Student: A tyrosine on the target touches both a loop and a helix of the binder, so that is my landmark. The target is an autophagy-related protein from Paramecium, and the design is a 69-residue minibinder.

Target: MQFQNLSYKDNNSFEERKEKFQIYQQKHPTKIPLIIERHPKCTLKLLDRPEVLIDETQKGTKLLQILQEKLQENSKNCSIFIFYTNTNTQFPLESQMKEAAQNHKDEDGFLYLTYNNQETLG

Starting design: NRLKAEIARLEREIAEVEAILAKFPAKGVDEFPGALRSPEEEMHFNILVQLRVRLRKAERELAELEANQ

The predicted pose of the binder on its target:
């Protein structure tokens, strides 16, 4: 059972995260492994699992679509915003996932993102 | 020497676990790699991760010993 205030990095050591990334990359070389977590003040549902693989050629709009579907918001006026976790800056929906990962990935290899139903991370 | 034997043992254990994991059916889930794993598959995946962590540690220790000769 995951504790409510524990992040992926709290539950997984750096060495574990690095090895998980390598396994995913070796098995899925054309996909981007990322970790997406709910902002603490977000009122949307929690995702079942934070680990996501997305085709490297997809744009950030695909990630938004995935979140909308998993959070059951895909056919409504959706207020889902995505941020780079390490800088609290808005994730650009028009960028390819490959470029986003290359520019923002963690030392363990994963790209860390946060979702919120508010436009600013606060 | 002990490190070389440990590395060889870990490599064999990893190969065994990878063979076990390969027997599970391919999943069609593109976006959430762990969502459809059975408890048995998840157990072996977690074992694989831990074995790889141990292997990398042993490899680093061996490299350090050989560099300090």
């Amino acid at each position: 059972m995951q504790f409510q205030n524990l992040s992926y990095k709290d539950n997984n050591s750096f060495e574990e995260r690095k090895e998980k990334f390598q396994i995913y990359q070796q098995k899925h070389p054309t996909k981007i492994p990322l970790i997406i977590e709910r902002h603490p003040k977000c009122t949307l549902k929690l995702l079942d699992r934070p680990e996501v693989l997305i085709d490297e050629t997809q744009k950030g709009t695909k990630l938004l679509q995935i979140l909308q579907e998993k959070l059951q918001e895909n056919s409504k006026n959706c207020s889902i915003f995505i941020f780079y976790t390490n800088t609290n800056t808005q994730f650009p929906l028009e960028s390819q996932m490959k470029e986003a990962a290359q520019n923002h990935k963690d030392e363990d290899g994963f790209l860390y993102l946060t979702y919120n139903n508010q436009e600013t991370l606060g | 020497n002990r490190l070389k034997a440990e590395i060889a043992r870990l490599e064999r254990e990893i190969a065994e676990v990878e063979a076990i994991l390969a027997k599970f059916p391919a999943k069609g889930v593109d976006e959430f790699p762990g969502a459809l794993r059975s408890p048995e598959e998840e157990m072996h995946f977690n074992i694989l991760v831990q074995l790889r962590v141990r292997l990398r540690k042993a490899e680093r220790e061996l490299a350090e010993l050989e560099a300090n000769q």

How do they fit together?

Tutor: Every structure and outcome here is computed, not measured. Your landmark is target Tyr24, which meets Pro33 of the binder's loop and Phe45 of its second helix. The loop pairs its backbone with target Leu53 and sets Phe32 against target Val52, Ile66 and Lys70. The second helix lies along the target helix bearing Glu16, Glu19 and Ile23. Each step mutates the template, meaning the best design so far.

Student: What comes of changing binder Glu31 to Ser, Phe32 to Met and Glu42 to Arg?

Tutor: The design ranks worse, so the template stays. Ser31 keeps the backbone hydrogen bond to target Leu53 but loses Ile66, while Met32 touches the same residues as the ring did. On the second helix, Arg42 brings positive charge near target Arg49. Repulsion and poorer packing are both plausible, but cannot be separated.

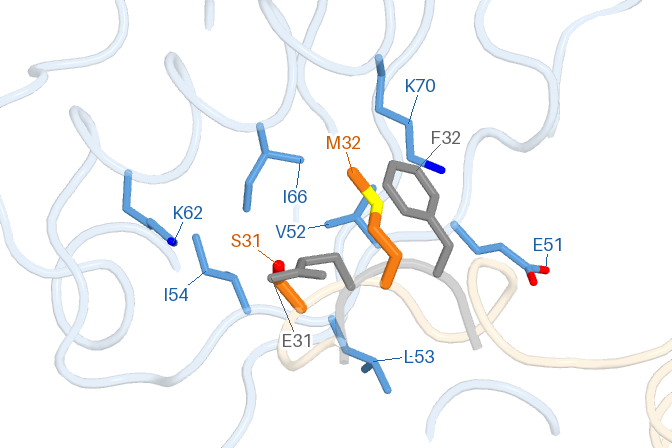
Binder Phe32 to Met and Glu31 to Ser, old side chains in gray and new in orange, with target residues including Val52, Leu53 and Ile66 in blue. These views use one predicted model apiece and draw its polar contacts as dashes; the discussion ignores those that don't recur across predictions.

Student: And Ala35 to Asp, in the binder's loop?

Tutor: It comes out ahead in the prediction and becomes the template. Alanine only grazed target Arg49, whereas aspartate forms a salt bridge with target Lys70. Binder Arg37 also gains one with target Glu51, so the benefit may be partly indirect.

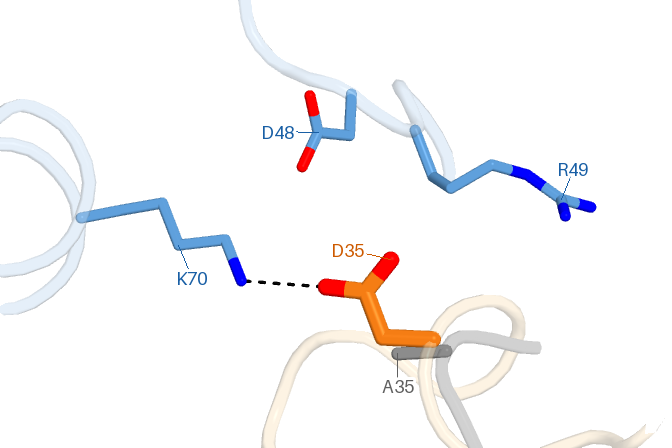
Binder Ala35 to Asp beside target Asp48, Arg49 and Lys70.

Student: What about binder Arg37 to Val with Arg52 to Lys?

Tutor: The modelled interface deteriorates, and both arginines stay. Val37 gives up the loop's hydrogen bond to target Tyr24 and its salt bridge to Glu51. On the second helix, Lys52 still rests against target Glu19 and Ile23, but no longer bridges to Glu19 or bonds to Gln22. These polar losses probably outweigh any relief from removing a positive charge near target Arg49.

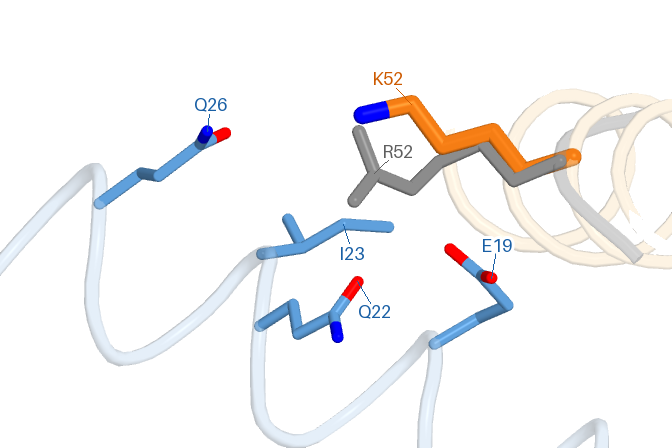
Binder Arg52 to Lys with target Glu19, Gln22 and Ile23.

Student: On the binder's first helix, how do Glu18 to Asp and Ala22 to Asp fare?

Tutor: The pair ranks better and is carried forward. Neither position had a lasting contact, and now both form salt bridges with target Lys27. Being about a helical turn apart, the carboxylates can face the same lysine, though this step doesn't show which matters more.

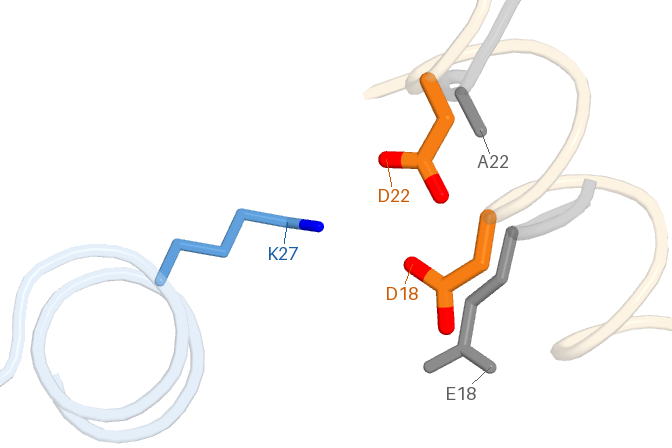
Binder Glu18 to Asp and Ala22 to Asp with target Lys27.

Student: Does Arg9 to Glu, on the same helix, change anything?

Tutor: It ranks about the same and isn't kept. Neither side chain engages the target, which probably explains why reversing the charge matters so little. A backbone hydrogen bond appears between binder Gly34 and target Arg49, without evident benefit.

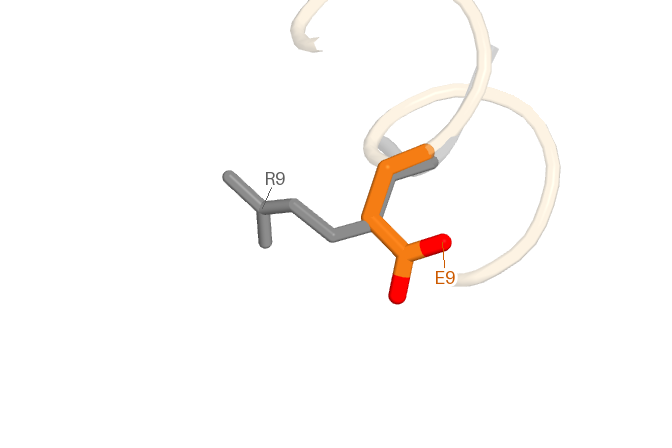
Binder Arg9 to Glu, with no target residue near enough to draw.

Student: What happens with Phe45 to Leu on the second helix?

Tutor: The prediction comes out level, so Phe45 remains. Leucine holds on to target Lys20 and Ile23 but loses Tyr24. A smaller hydrophobic side chain apparently serves here too.

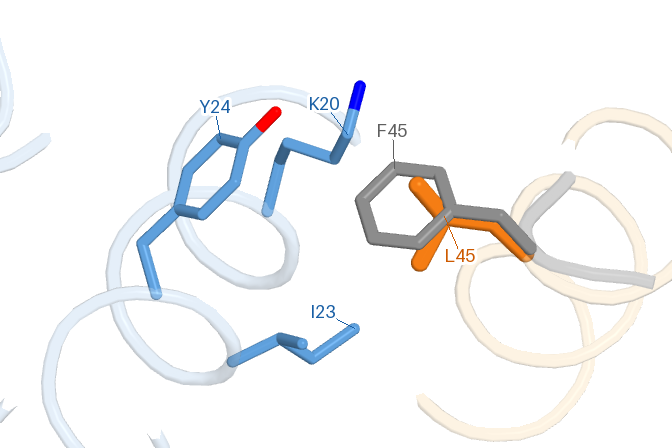
Binder Phe45 to Leu next to target Lys20, Ile23 and Tyr24.

Student: Suppose we mutate binder Asp35 to Glu and Glu42 to Ser.

Tutor: That comes out behind, and neither is kept. Glu35 retains the salt bridge to target Lys70 and still sits near the like charge of Asp48. Ser42, however, loses the bridge that Glu42 makes to target Arg49 in this template, and binder Arg37 loses its bridge to target Glu51. Those losses may be responsible, but the longer side chain at 35 could contribute.

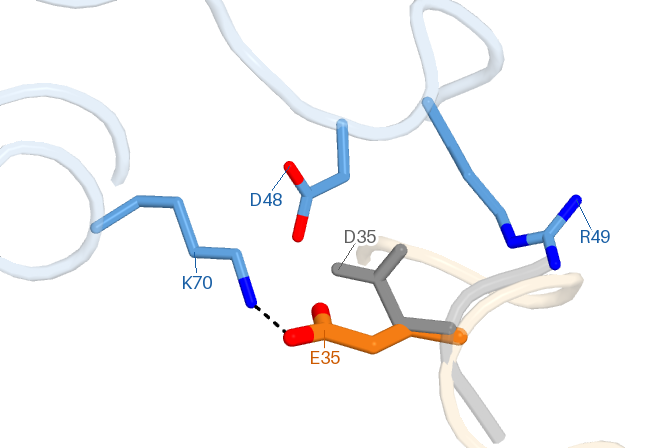
Binder Asp35 to Glu among target Asp48, Arg49 and Lys70.

Student: How does binder Arg52 to Tyr do alone?

Tutor: It ranks worse, leaving the template unchanged. The ring lies against target Glu19 and Ile23, as arginine did, but cannot form the salt bridge to Glu19. Binder Arg56 also loses its packing against that glutamate. Since the lysine variant lacked the bridge too, position 52 seems to need a positive charge that actually pairs with the acid.

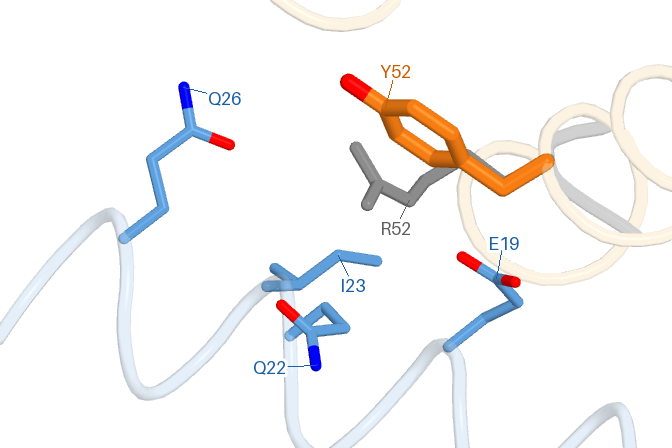
Binder Arg52 to Tyr alongside target Glu19, Gln22 and Ile23.

Student: Back in the loop, what of Glu31 to Thr with Asp35 to Ala?

Tutor: This step falls behind in the prediction and is set aside. Thr31 preserves the contacts with target Leu53 and Ile66. Ala35 forfeits the salt bridge to target Lys70, and the one between binder Arg37 and target Glu51 goes too. That undoes the earlier gain from Asp35, making alanine the likelier cause.

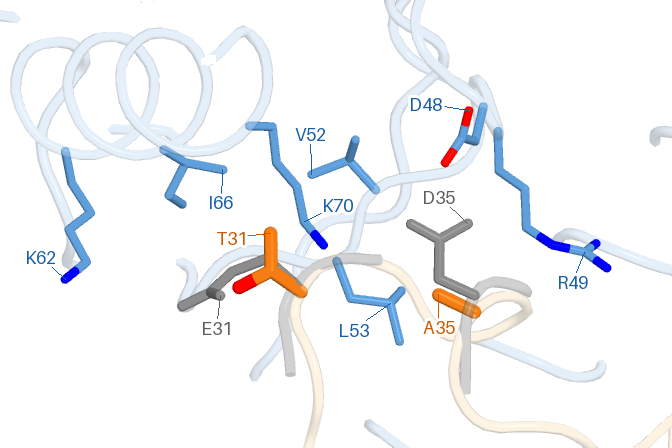
Binder Glu31 to Thr and Asp35 to Ala with target Arg49, Leu53, Ile66 and Lys70.

Student: And binder Glu31 to Thr, Pro33 to Tyr and Phe45 to Trp together?

Tutor: The modelled interface improves, and all three enter the template. Tyr33 keeps proline's contacts with target Tyr24 and Leu53, reaches His28, and pairs its backbone with Glu51. Proline has no backbone NH, so replacing it may help the loop pair with the target's strand. Nearby, binder Asp30 gains a salt bridge to target Lys31, packing against Ile54 and a hydrogen bond to the backbone of Asp55. There are losses too: Thr31 leaves target Ile66, Trp45 touches only Tyr24, and binder Glu42 no longer bridges to target Arg49. No single mutation can take the credit.

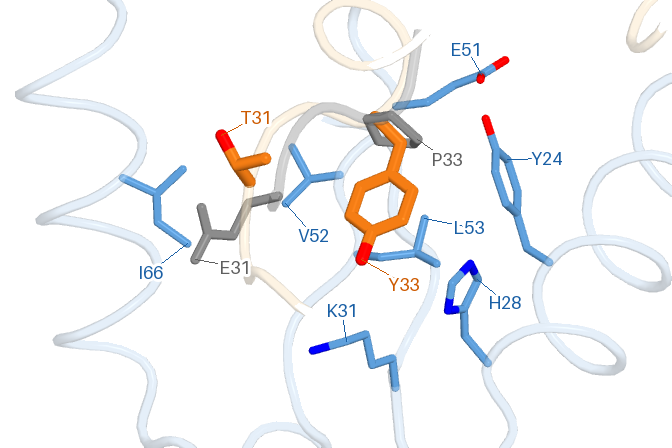
Binder Pro33 to Tyr and Glu31 to Thr with target Tyr24, His28, Glu51 and Leu53.

Student: What follows from binder Phe32 to Tyr and Asp35 to Thr?

Tutor: The design ranks far worse, so both are discarded. In the template, Phe32 nestles among target Ile36, Leu47, Pro50, Val52, Ile66 and Lys70. Of these, Tyr32 retains only Lys70, instead touching Arg49 and hydrogen bonding to the backbone of Asp48 and Arg49. Its hydroxyl may be poorly suited to that greasy pocket. Thr35 also loses the salt bridge to target Lys70, so the cost may be shared.

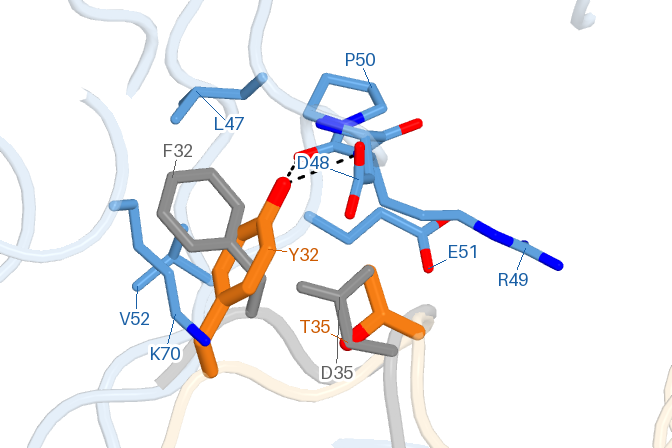
Binder Phe32 to Tyr and Asp35 to Thr with target Leu47, Asp48, Arg49 and Lys70.

Student: What about Phe32 to Trp?

Tutor: It ranks roughly level, and Phe32 stays. Tryptophan retains target Leu47, Val52, Ile66 and Lys70, trades Ile36 and Pro50 for Arg49 and Leu67, and bonds to the Arg49 backbone. The pocket seems to accept a larger ring without rewarding it.

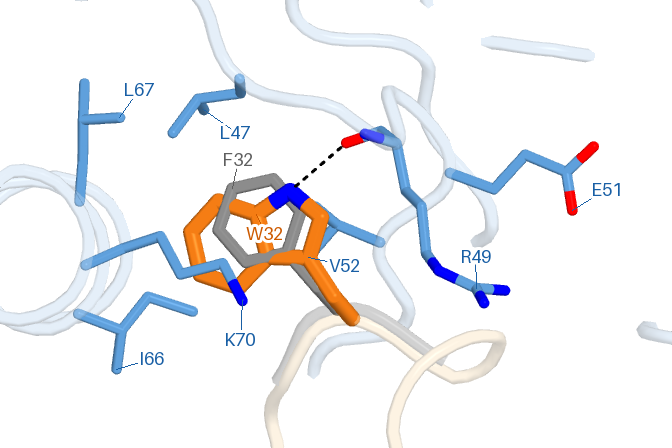
Binder Phe32 to Trp amid target Leu47, Val52, Ile66 and Leu67.

Student: How do binder Lys27 to Pro, Asp30 to Phe and Trp45 to Phe turn out?

Tutor: They come out far behind, and the template holds. In the loop, Pro27 replaces a backbone hydrogen bond to target His28 with packing against His28 and Lys31. Phe30 abandons target Lys31, Ile54 and Asp55 for Ile66, while binder Phe32 loses part of its pocket. Phe45 recovers its original contacts, so the disturbed loop is the more likely explanation.

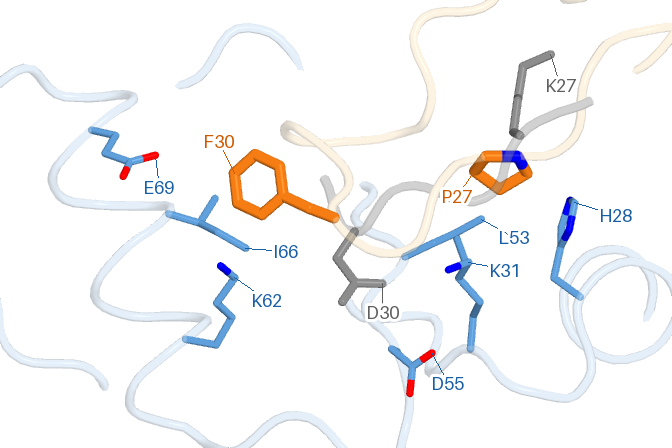
Binder Asp30 to Phe and Lys27 to Pro with target His28, Lys31, Asp55 and Ile66.

Student: And Asp18 to Tyr on the first helix?

Tutor: The ranking hardly moves, and Asp18 is retained. Tyrosine loses the salt bridge to target Lys27 and merely brushes Ile23 and Gln26. Perhaps binder Asp22 is enough to satisfy that lysine.

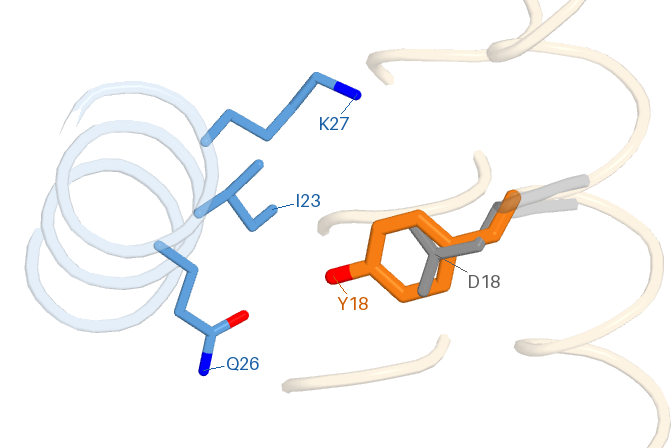
Binder Asp18 to Tyr near target Ile23, Gln26 and Lys27.

Student: What do Asp30 to Val and Tyr33 to Phe do in the loop?

Tutor: The modelled interface deteriorates sharply, and neither is adopted. Val30 touches target Ile54 and Ile66 but lacks aspartate's bonds to Lys31 and Asp55. Phe33 keeps the backbone pairing with target Glu51 but loses His28. Although binder Ala26 and Val29 gain contacts, Phe32 again loses target Ile36 and Pro50. Both designs that replace Asp30 share that loss, suggesting it helps position the loop, though it is never mutated alone.

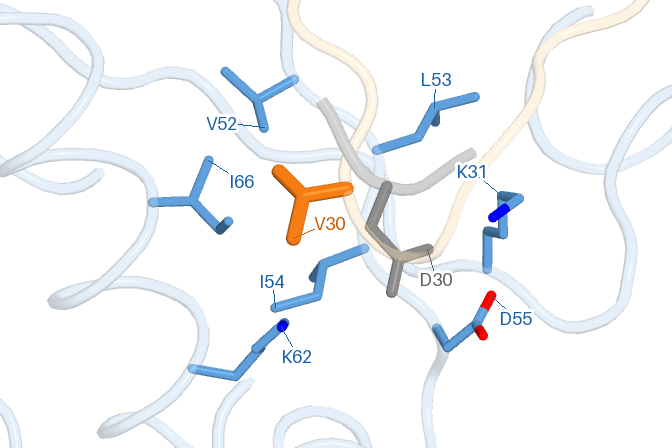
Binder Asp30 to Val with target Lys31, Ile54, Asp55 and Ile66.

Student: Where does Arg60 to Leu, on the second helix, land?

Tutor: About even with the template, which stays. Leucine loses the salt bridge to target Glu15 and finds no replacement. That pair may be too exposed to water to contribute much.

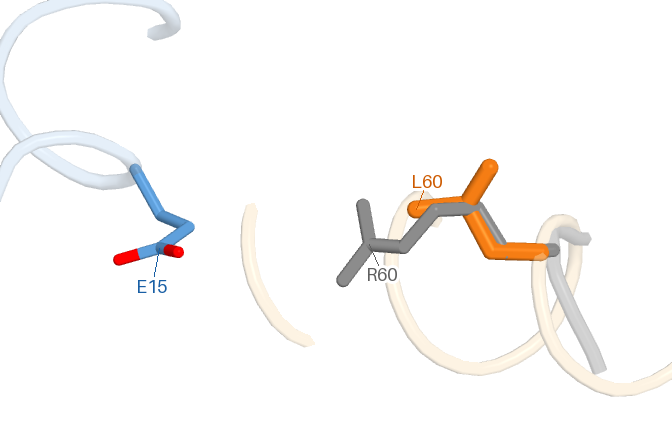
Binder Arg60 to Leu with target Glu15.

Student: Which design is best overall?

Tutor: The template carrying Glu18 to Asp, Ala22 to Asp, Glu31 to Thr, Pro33 to Tyr, Ala35 to Asp and Phe45 to Trp. It ranks far better than the start, and its interface is predicted with confidence, though whether it really binds is unknown.

Final design: NRLKAEIARLEREIAEVDAILDKFPAKGVDTFYGDLRSPEEEMHWNILVQLRVRLRKAERELAELEANQ

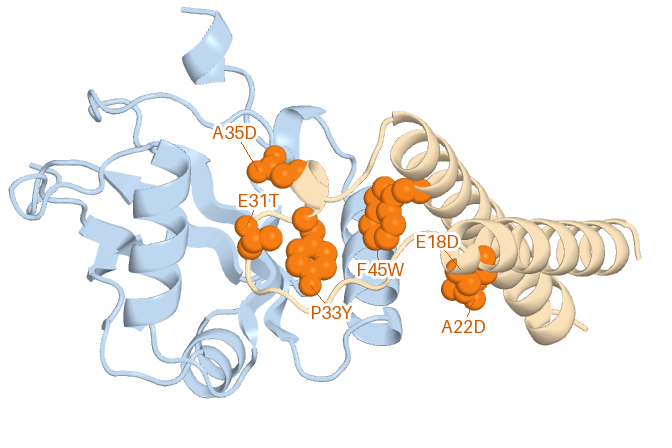
The whole final complex, with the target pale blue, the binder pale orange and side chains that differ from the start as orange spheres.

Student: So what does this target want from a binder?

Tutor: The predictions favor a loop that pairs its backbone with target Glu51 and Leu53 and fills the hydrophobic pocket from position 32, with Phe or Trp. Binder Tyr33 fits against target Tyr24 and His28, though its benefit is seen only alongside other mutations. Around that core they favor matched charges: binder Asp30 with target Lys31, Asp35 with Lys70, Arg37 with Glu51, Arg52 with Glu19, and an acid on the first helix facing target Lys27.

Binder position 45 appears to accept several hydrophobic side chains, and positions 9, 18 and 60 each tolerate a substitution. The predictions disfavor giving up the salt bridges at binder positions 35 and 52. Judging from combined mutations, they also argue against a positive charge at 42 and, most strongly, a hydrophobic residue at 30 or a hydroxyl on the ring at 32.